# Side-chain swaps in a minibinder modelled against FtsK

## The starting design

The starting design was a helical minibinder of 91 residues, directed at a sequence from the DNA translocase FtsK of Bacillota that may represent a single domain of the protein.

Target sequence: MFIFFKRRFWNSGILDETFKSFCIGANVESAVVGTSITKYEIKLATGTKVSRVVNLSDDLALALAAKDTRIEAPIPGKSLVGVDIPNA

Starting binder sequence: PTEEQLREAVDRLRRYVSEDKAEALYEALLRAKRAGDKAEARRIIFDFIRENARGEEHRPANVMLVHIFRYGFGGRPYAKMLAALAKVEAQ

Binding was never measured, and all structures and effects described here were predicted computationally.

The binder met the target mainly through helices 3 and 4. On helix 3, R42 and I45 lay against target L62, and R42 also hydrogen-bonded to the backbone of target D58. Binder F46 covered target A65, A66 and K67, with binder I49 joining it at A65.

Along binder helix 4, R59 rested on target G13 and I14, N62 hydrogen-bonded to the backbone of target A63, and V63 touched target E17. Binder V66 sat among target F22, D59, L62 and A63. Further along, binder H67 hydrogen-bonded to target S21, F69 touched target L62, and R70 leaned on target F22 while forming a salt bridge with target D59. Near the binder's C terminus, K87 contacted target K20 and S21, and Q91 contacted target E17 and K20.

A script chose the swaps. Each variant was built from and compared with the template, meaning the best design up to that point.

## The surface around target L62 and A63

The swap N62→D, in binder helix 4, sharply reduced predicted binding. The asparagine had hydrogen-bonded to the backbone of target A63, whereas the aspartate variant could not be placed reliably on the target. An amide can donate a hydrogen bond to a backbone carbonyl and a carboxylate cannot, so the swap probably left a negative charge where a donor was needed.

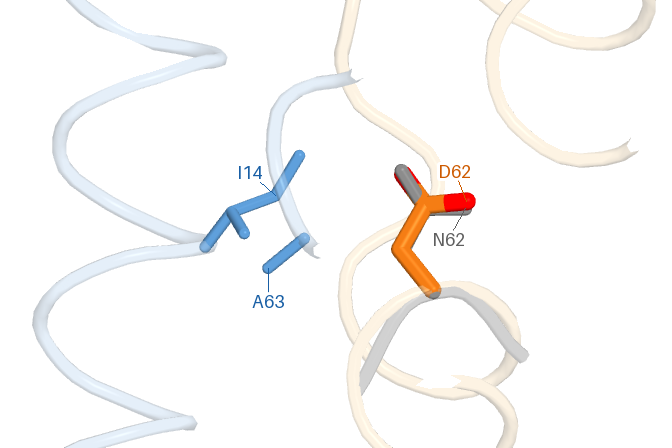
N62→D overlaid on the template's pose, with the old side chain in gray, the new one in orange, and target I14 and A63 in blue. Dashes in these pictures mark polar contacts in a single prediction; some don't hold up in repeat predictions, and the text doesn't count them.

With R42→Y in helix 3, the variant scored far below the template. The arginine had reached the backbone of target D58 and lain along target L62, and with tyrosine no dependable binding mode emerged. A rigid aromatic ring may have been hard to accommodate where a flexible chain had fitted.

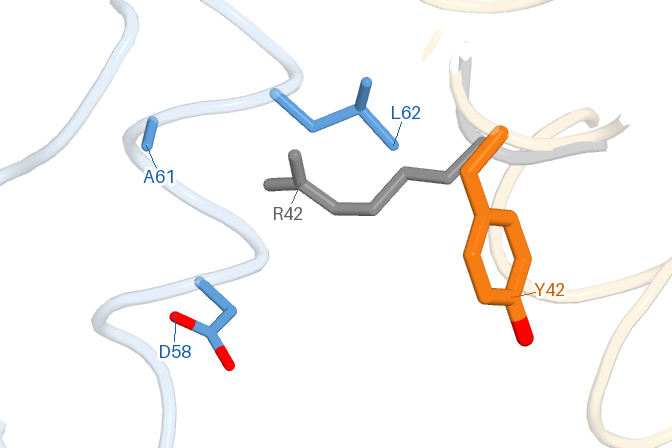
R42→Y superimposed on the template's pose, beside target D58, A61 and L62.

V66→W in helix 4 made the modelled interaction much weaker. Valine had been surrounded by target F22, D59, L62 and A63, and the tryptophan variant had no well-defined position on the target. The indole was probably too large for this central site.

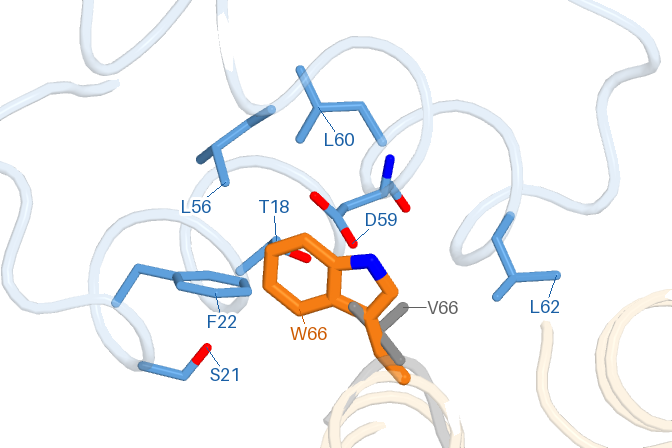
V66→W laid onto the template's pose, among target residues including F22, D59 and L62.

After F69→L, one turn further along helix 4, predicted binding was essentially unchanged. Leucine touched target L62 as phenylalanine had, suggesting that this hydrophobic contact did not require a ring. Elsewhere, binder R59 gained a salt bridge with target E17, binder K87 reached target C23, and binder Q91 lost its contact with target E17. The starting design remained the template.

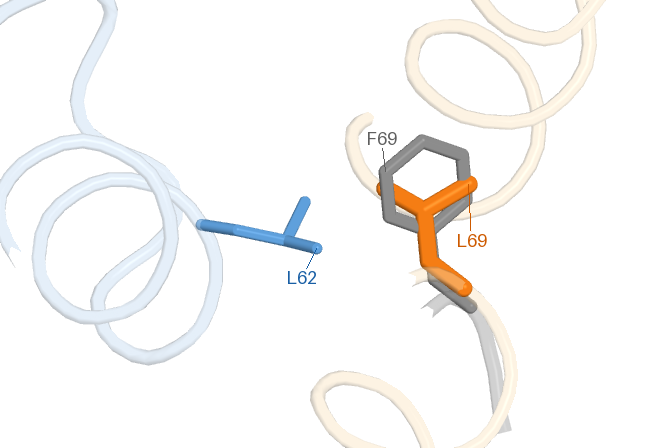
F69→L next to target L62.

## The contact at target W10

E56→P, early in binder helix 4, improved predicted binding. Glutamate had only grazed target W10, whereas proline settled against it. Proline rings associate well with aromatic faces and are usually tolerated near the beginning of a helix, so the added nonpolar contact was a plausible source of the gain. This variant became the template.

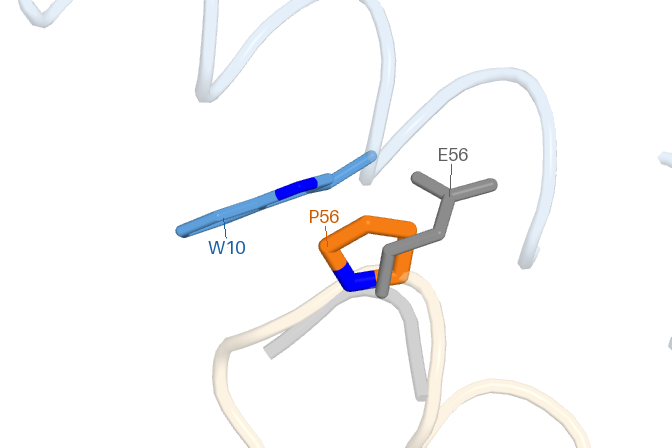
E56→P next to target W10.

At the same position, P56→I scored far below the new template. The proline's contact with target W10 gave way to a complex that could not be modelled with confidence. Nonpolar character alone was evidently insufficient, and branching at isoleucine's β-carbon may have suited the local geometry poorly.

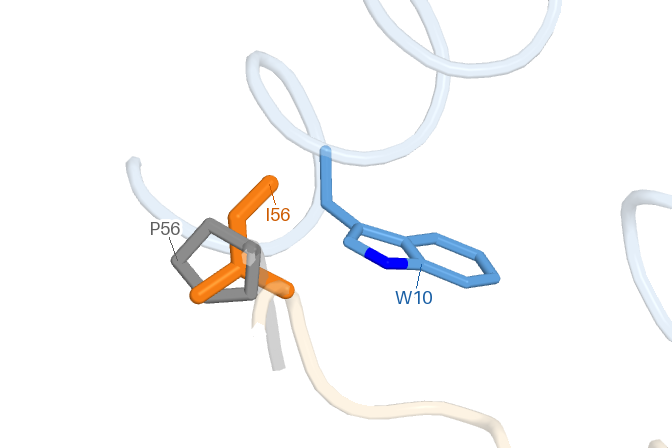
P56→I with target W10.

## Target S21, F22 and D59

The modelled interaction became much weaker with R70→L in helix 4. Arginine had both rested on target F22 and paired with target D59, and the leucine variant found no reliable placement. Leucine could in principle supply nonpolar contact but has neither the reach nor the charge for a salt bridge, which probably accounted for the loss.

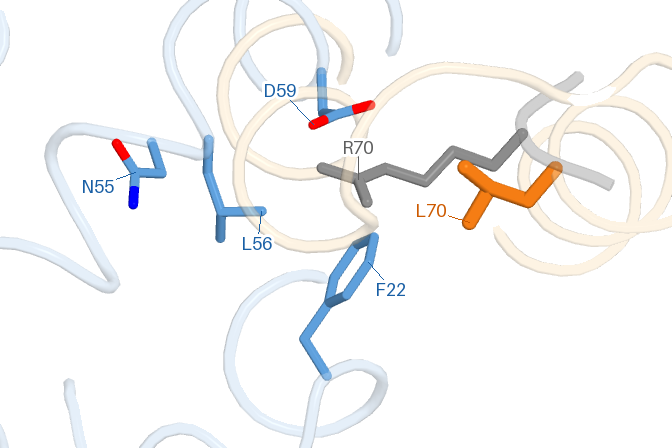
R70→L overlaid on the template's pose, near target F22, N55, L56 and D59.

A84→L, in helix 5, reduced predicted binding. Both side chains merely brushed target S21, so the extra bulk added no useful contact, and binder K87 lost its own contact with that serine. Leucine may have crowded this edge of the interface, although the contacts did not establish a cause.

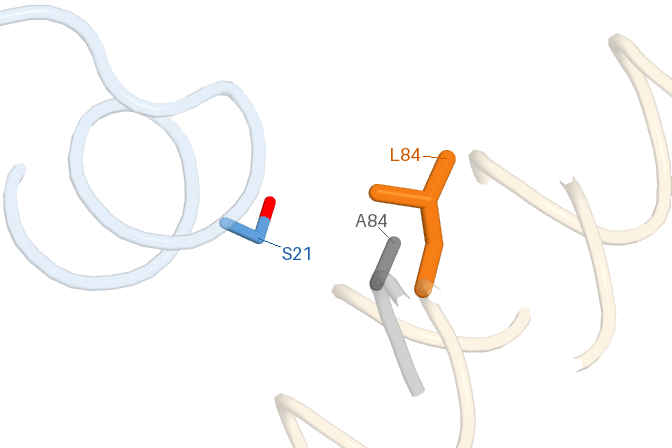
A84→L beside target S21.

The V66→R variant, altered in the middle of helix 4, scored far below the template. Valine had touched target F22, D59 and A63. Arginine gave up F22 but added a contact with target L62, a hydrogen bond to target T18 and a salt bridge with target D59. Binder F46 and R54 gained contacts with target L62 and A65, respectively.

Against these gains, binder I49 left target A65, binder V63 left target E17, and binder H67 lost its hydrogen bond to target S21. Fitting a long, charged side chain into the centre apparently cost more than its new bonds returned.

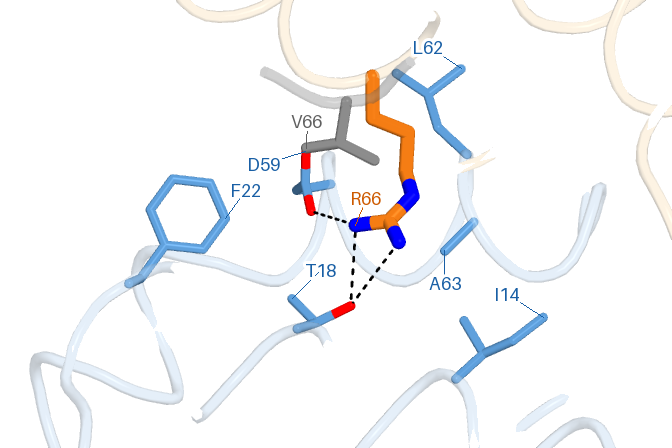
V66→R among target I14, T18, F22, D59, L62 and A63.

## The flanks at target A65 and W10

I49→V in helix 3 left predicted binding about the same. Isoleucine had touched target A63 and A65, while the shorter valine kept only A65, and binder K87 lost its contact with target S21. The site seemed to tolerate a slightly smaller hydrophobic residue, but the swap was not carried forward.

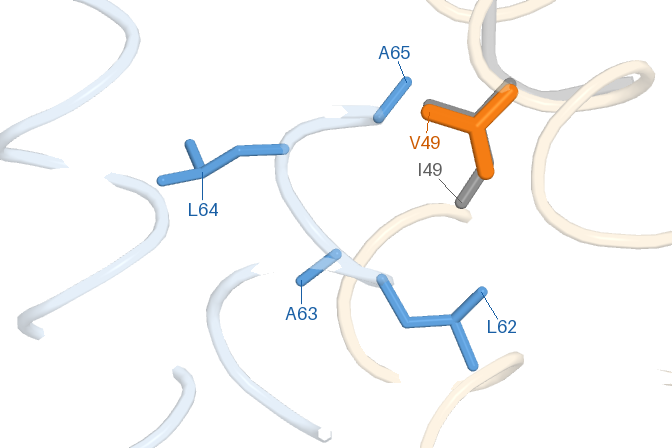
I49→V alongside target L62, A63, L64 and A65.

P56→L, early in helix 4, scored about level with the template. Leucine lay against target W10 as proline had, so the earlier gain probably owed more to nonpolar contact than to proline's rigidity. Because leucine branches further from the backbone than isoleucine, the comparison also pointed to shape as a constraint. The template kept its proline.

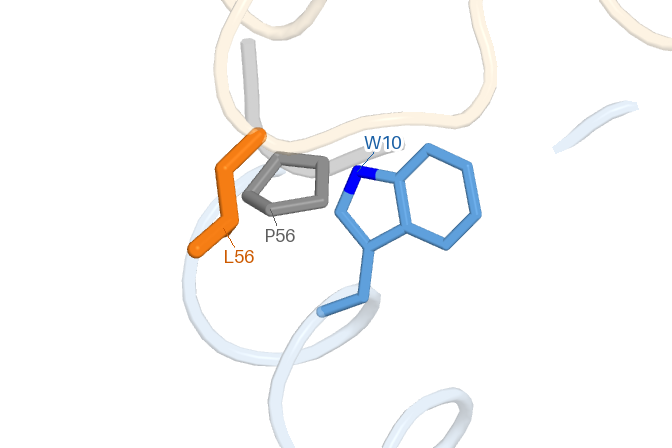
P56→L against target W10.

## Around target F22, D58 and S21

Predicted binding fell steeply with R76→Y, in the loop following helix 4. The arginine had made only glancing contact with target F22, and the tyrosine made no consistent contact with the target. So small a difference did not explain the size of the effect.

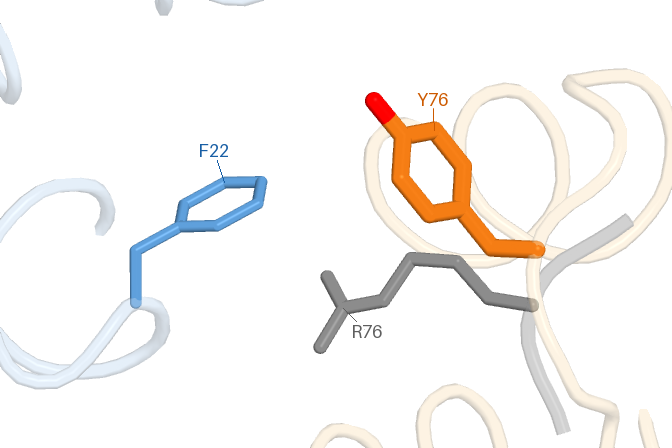
R76→Y near target F22.

R70→N in helix 4 greatly weakened the modelled interaction. Without the arginine that had spanned target F22 and D59, no trustworthy arrangement of the complex was obtained. A polar replacement thus fared as poorly as a nonpolar one, suggesting that the site depended on length, positive charge or both.

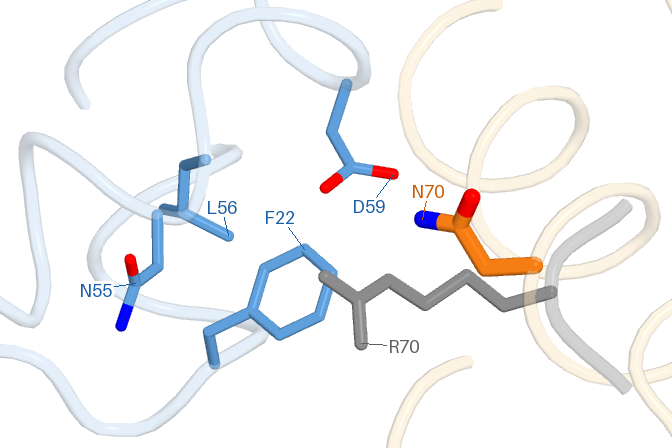
R70→N superimposed on the template's pose, with target F22, N55, L56 and D59.

With R42→N in helix 3, predicted binding was essentially unaltered. Asparagine lost the hydrogen bond to the backbone of target D58 and only skimmed target L62. The arginine's contacts therefore appeared dispensable, and the earlier tyrosine result more likely reflected a poorly fitting ring. R42 stayed in the template.

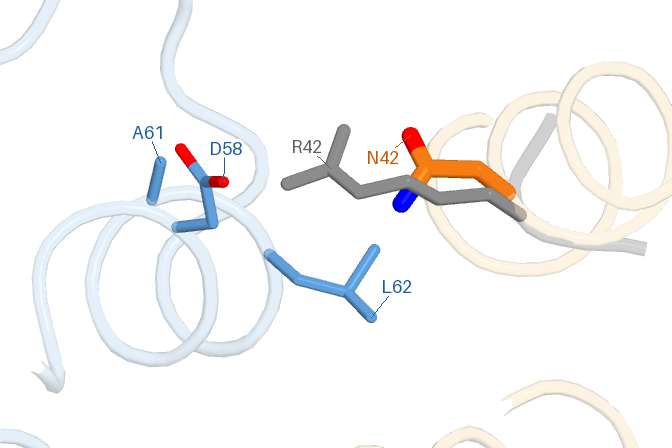
R42→N beside target D58, A61 and L62.

A84→P in helix 5 scored far below the template. Proline made fuller contact with target S21 than alanine had, while binder K87 lost that contact, a loss that had been harmless in the I49→V variant. Proline lacks the backbone NH used for helical hydrogen bonding and may have distorted helix 5. Taken with the leucine result, this suggested a preference for a small, helix-favoring residue.

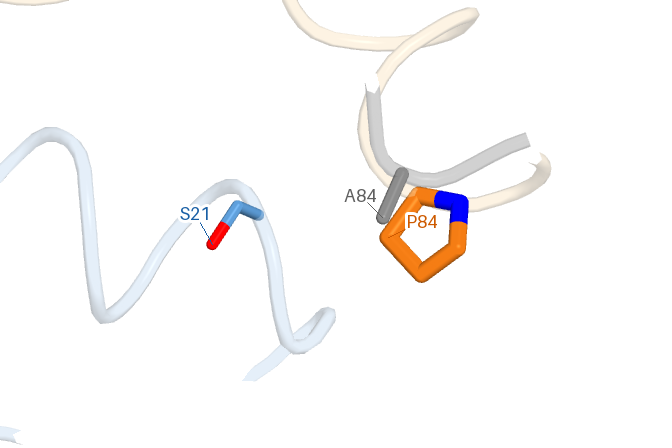
A84→P next to target S21.

## The face of binder helix 4

The modelled interaction became stronger with R59→I in helix 4. Isoleucine touched target G13, I14 and E17, just as arginine had in the template, and binder K87 lost its contact with target S21. The contacts alone did not account for the gain, but a compact hydrophobic residue may have better matched the nonpolar surface of target G13 and I14. The variant became the template, with P56 retained.

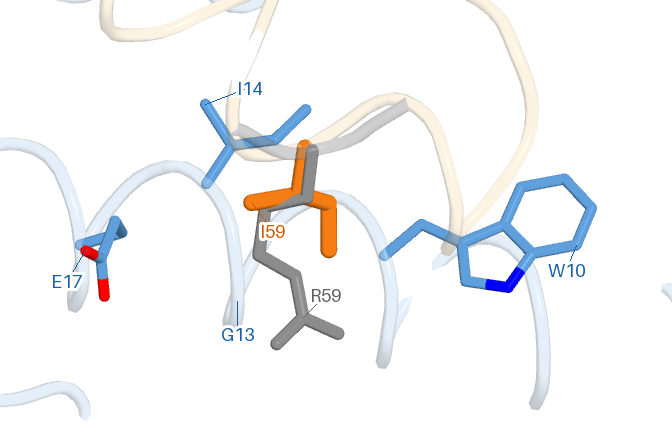
R59→I with target W10, G13, I14 and E17.

V66→A, two turns along the helix, lowered predicted binding. Valine had reached target F22, D59 and A63, but alanine reached only A63. Binder R70 added a contact with target D59, binder K87 shifted from target K20 to S21, and binder F46 lost target K67. Alanine probably underfilled the site, a milder defect than those caused by tryptophan or arginine, and valine was kept.

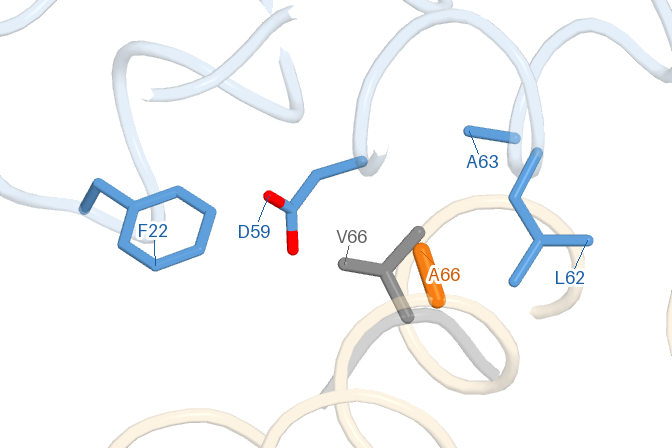
V66→A among target F22, D59, L62 and A63.

## The interface as a whole

The best design carried E56→P/R59→I. It scored above the starting design, and its interface was predicted with confidence, although binder R54 lay close to the like-charged target R7.

Final binder sequence: PTEEQLREAVDRLRRYVSEDKAEALYEALLRAKRAGDKAEARRIIFDFIRENARGPEHIPANVMLVHIFRYGFGGRPYAKMLAALAKVEAQ

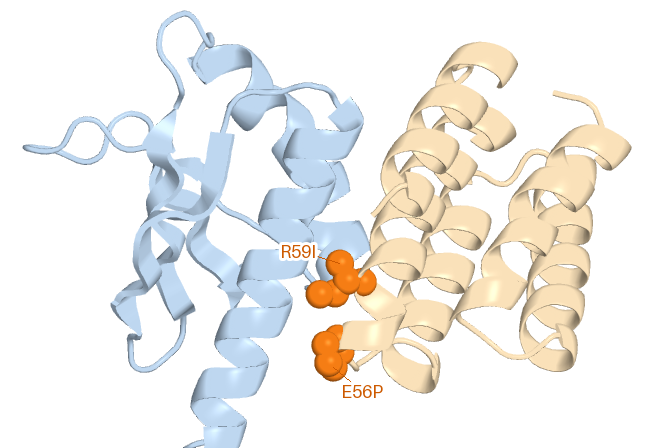
The final complex, with the target in pale blue, the binder in pale orange and the side chains from E56→P/R59→I as orange spheres.

The predictions favored a binder anchored by helix 4. Its centre called for a compact hydrophobic residue at binder position 66, with valine preferred to every replacement tried. On either side, the predictions favored an amide at position 62 for the backbone of target A63 and a long cationic side chain at position 70 for target F22 and D59. The gains came from replacing charged residues early in the helix with nonpolar ones: proline at position 56 against target W10, where leucine did about as well, and isoleucine at position 59 against target G13 and I14.

Binder positions 49 and 69 accepted somewhat smaller hydrophobic residues, and position 42 accepted asparagine. Binder I45, F46, V63, H67, K87 and Q91 also contacted the target but were never varied. The predictions disfavored a very large or very small residue at binder position 66, aspartate at 62, shorter neutral residues at 70, isoleucine at 56, tyrosine at 42 or 76, and leucine or proline at 84.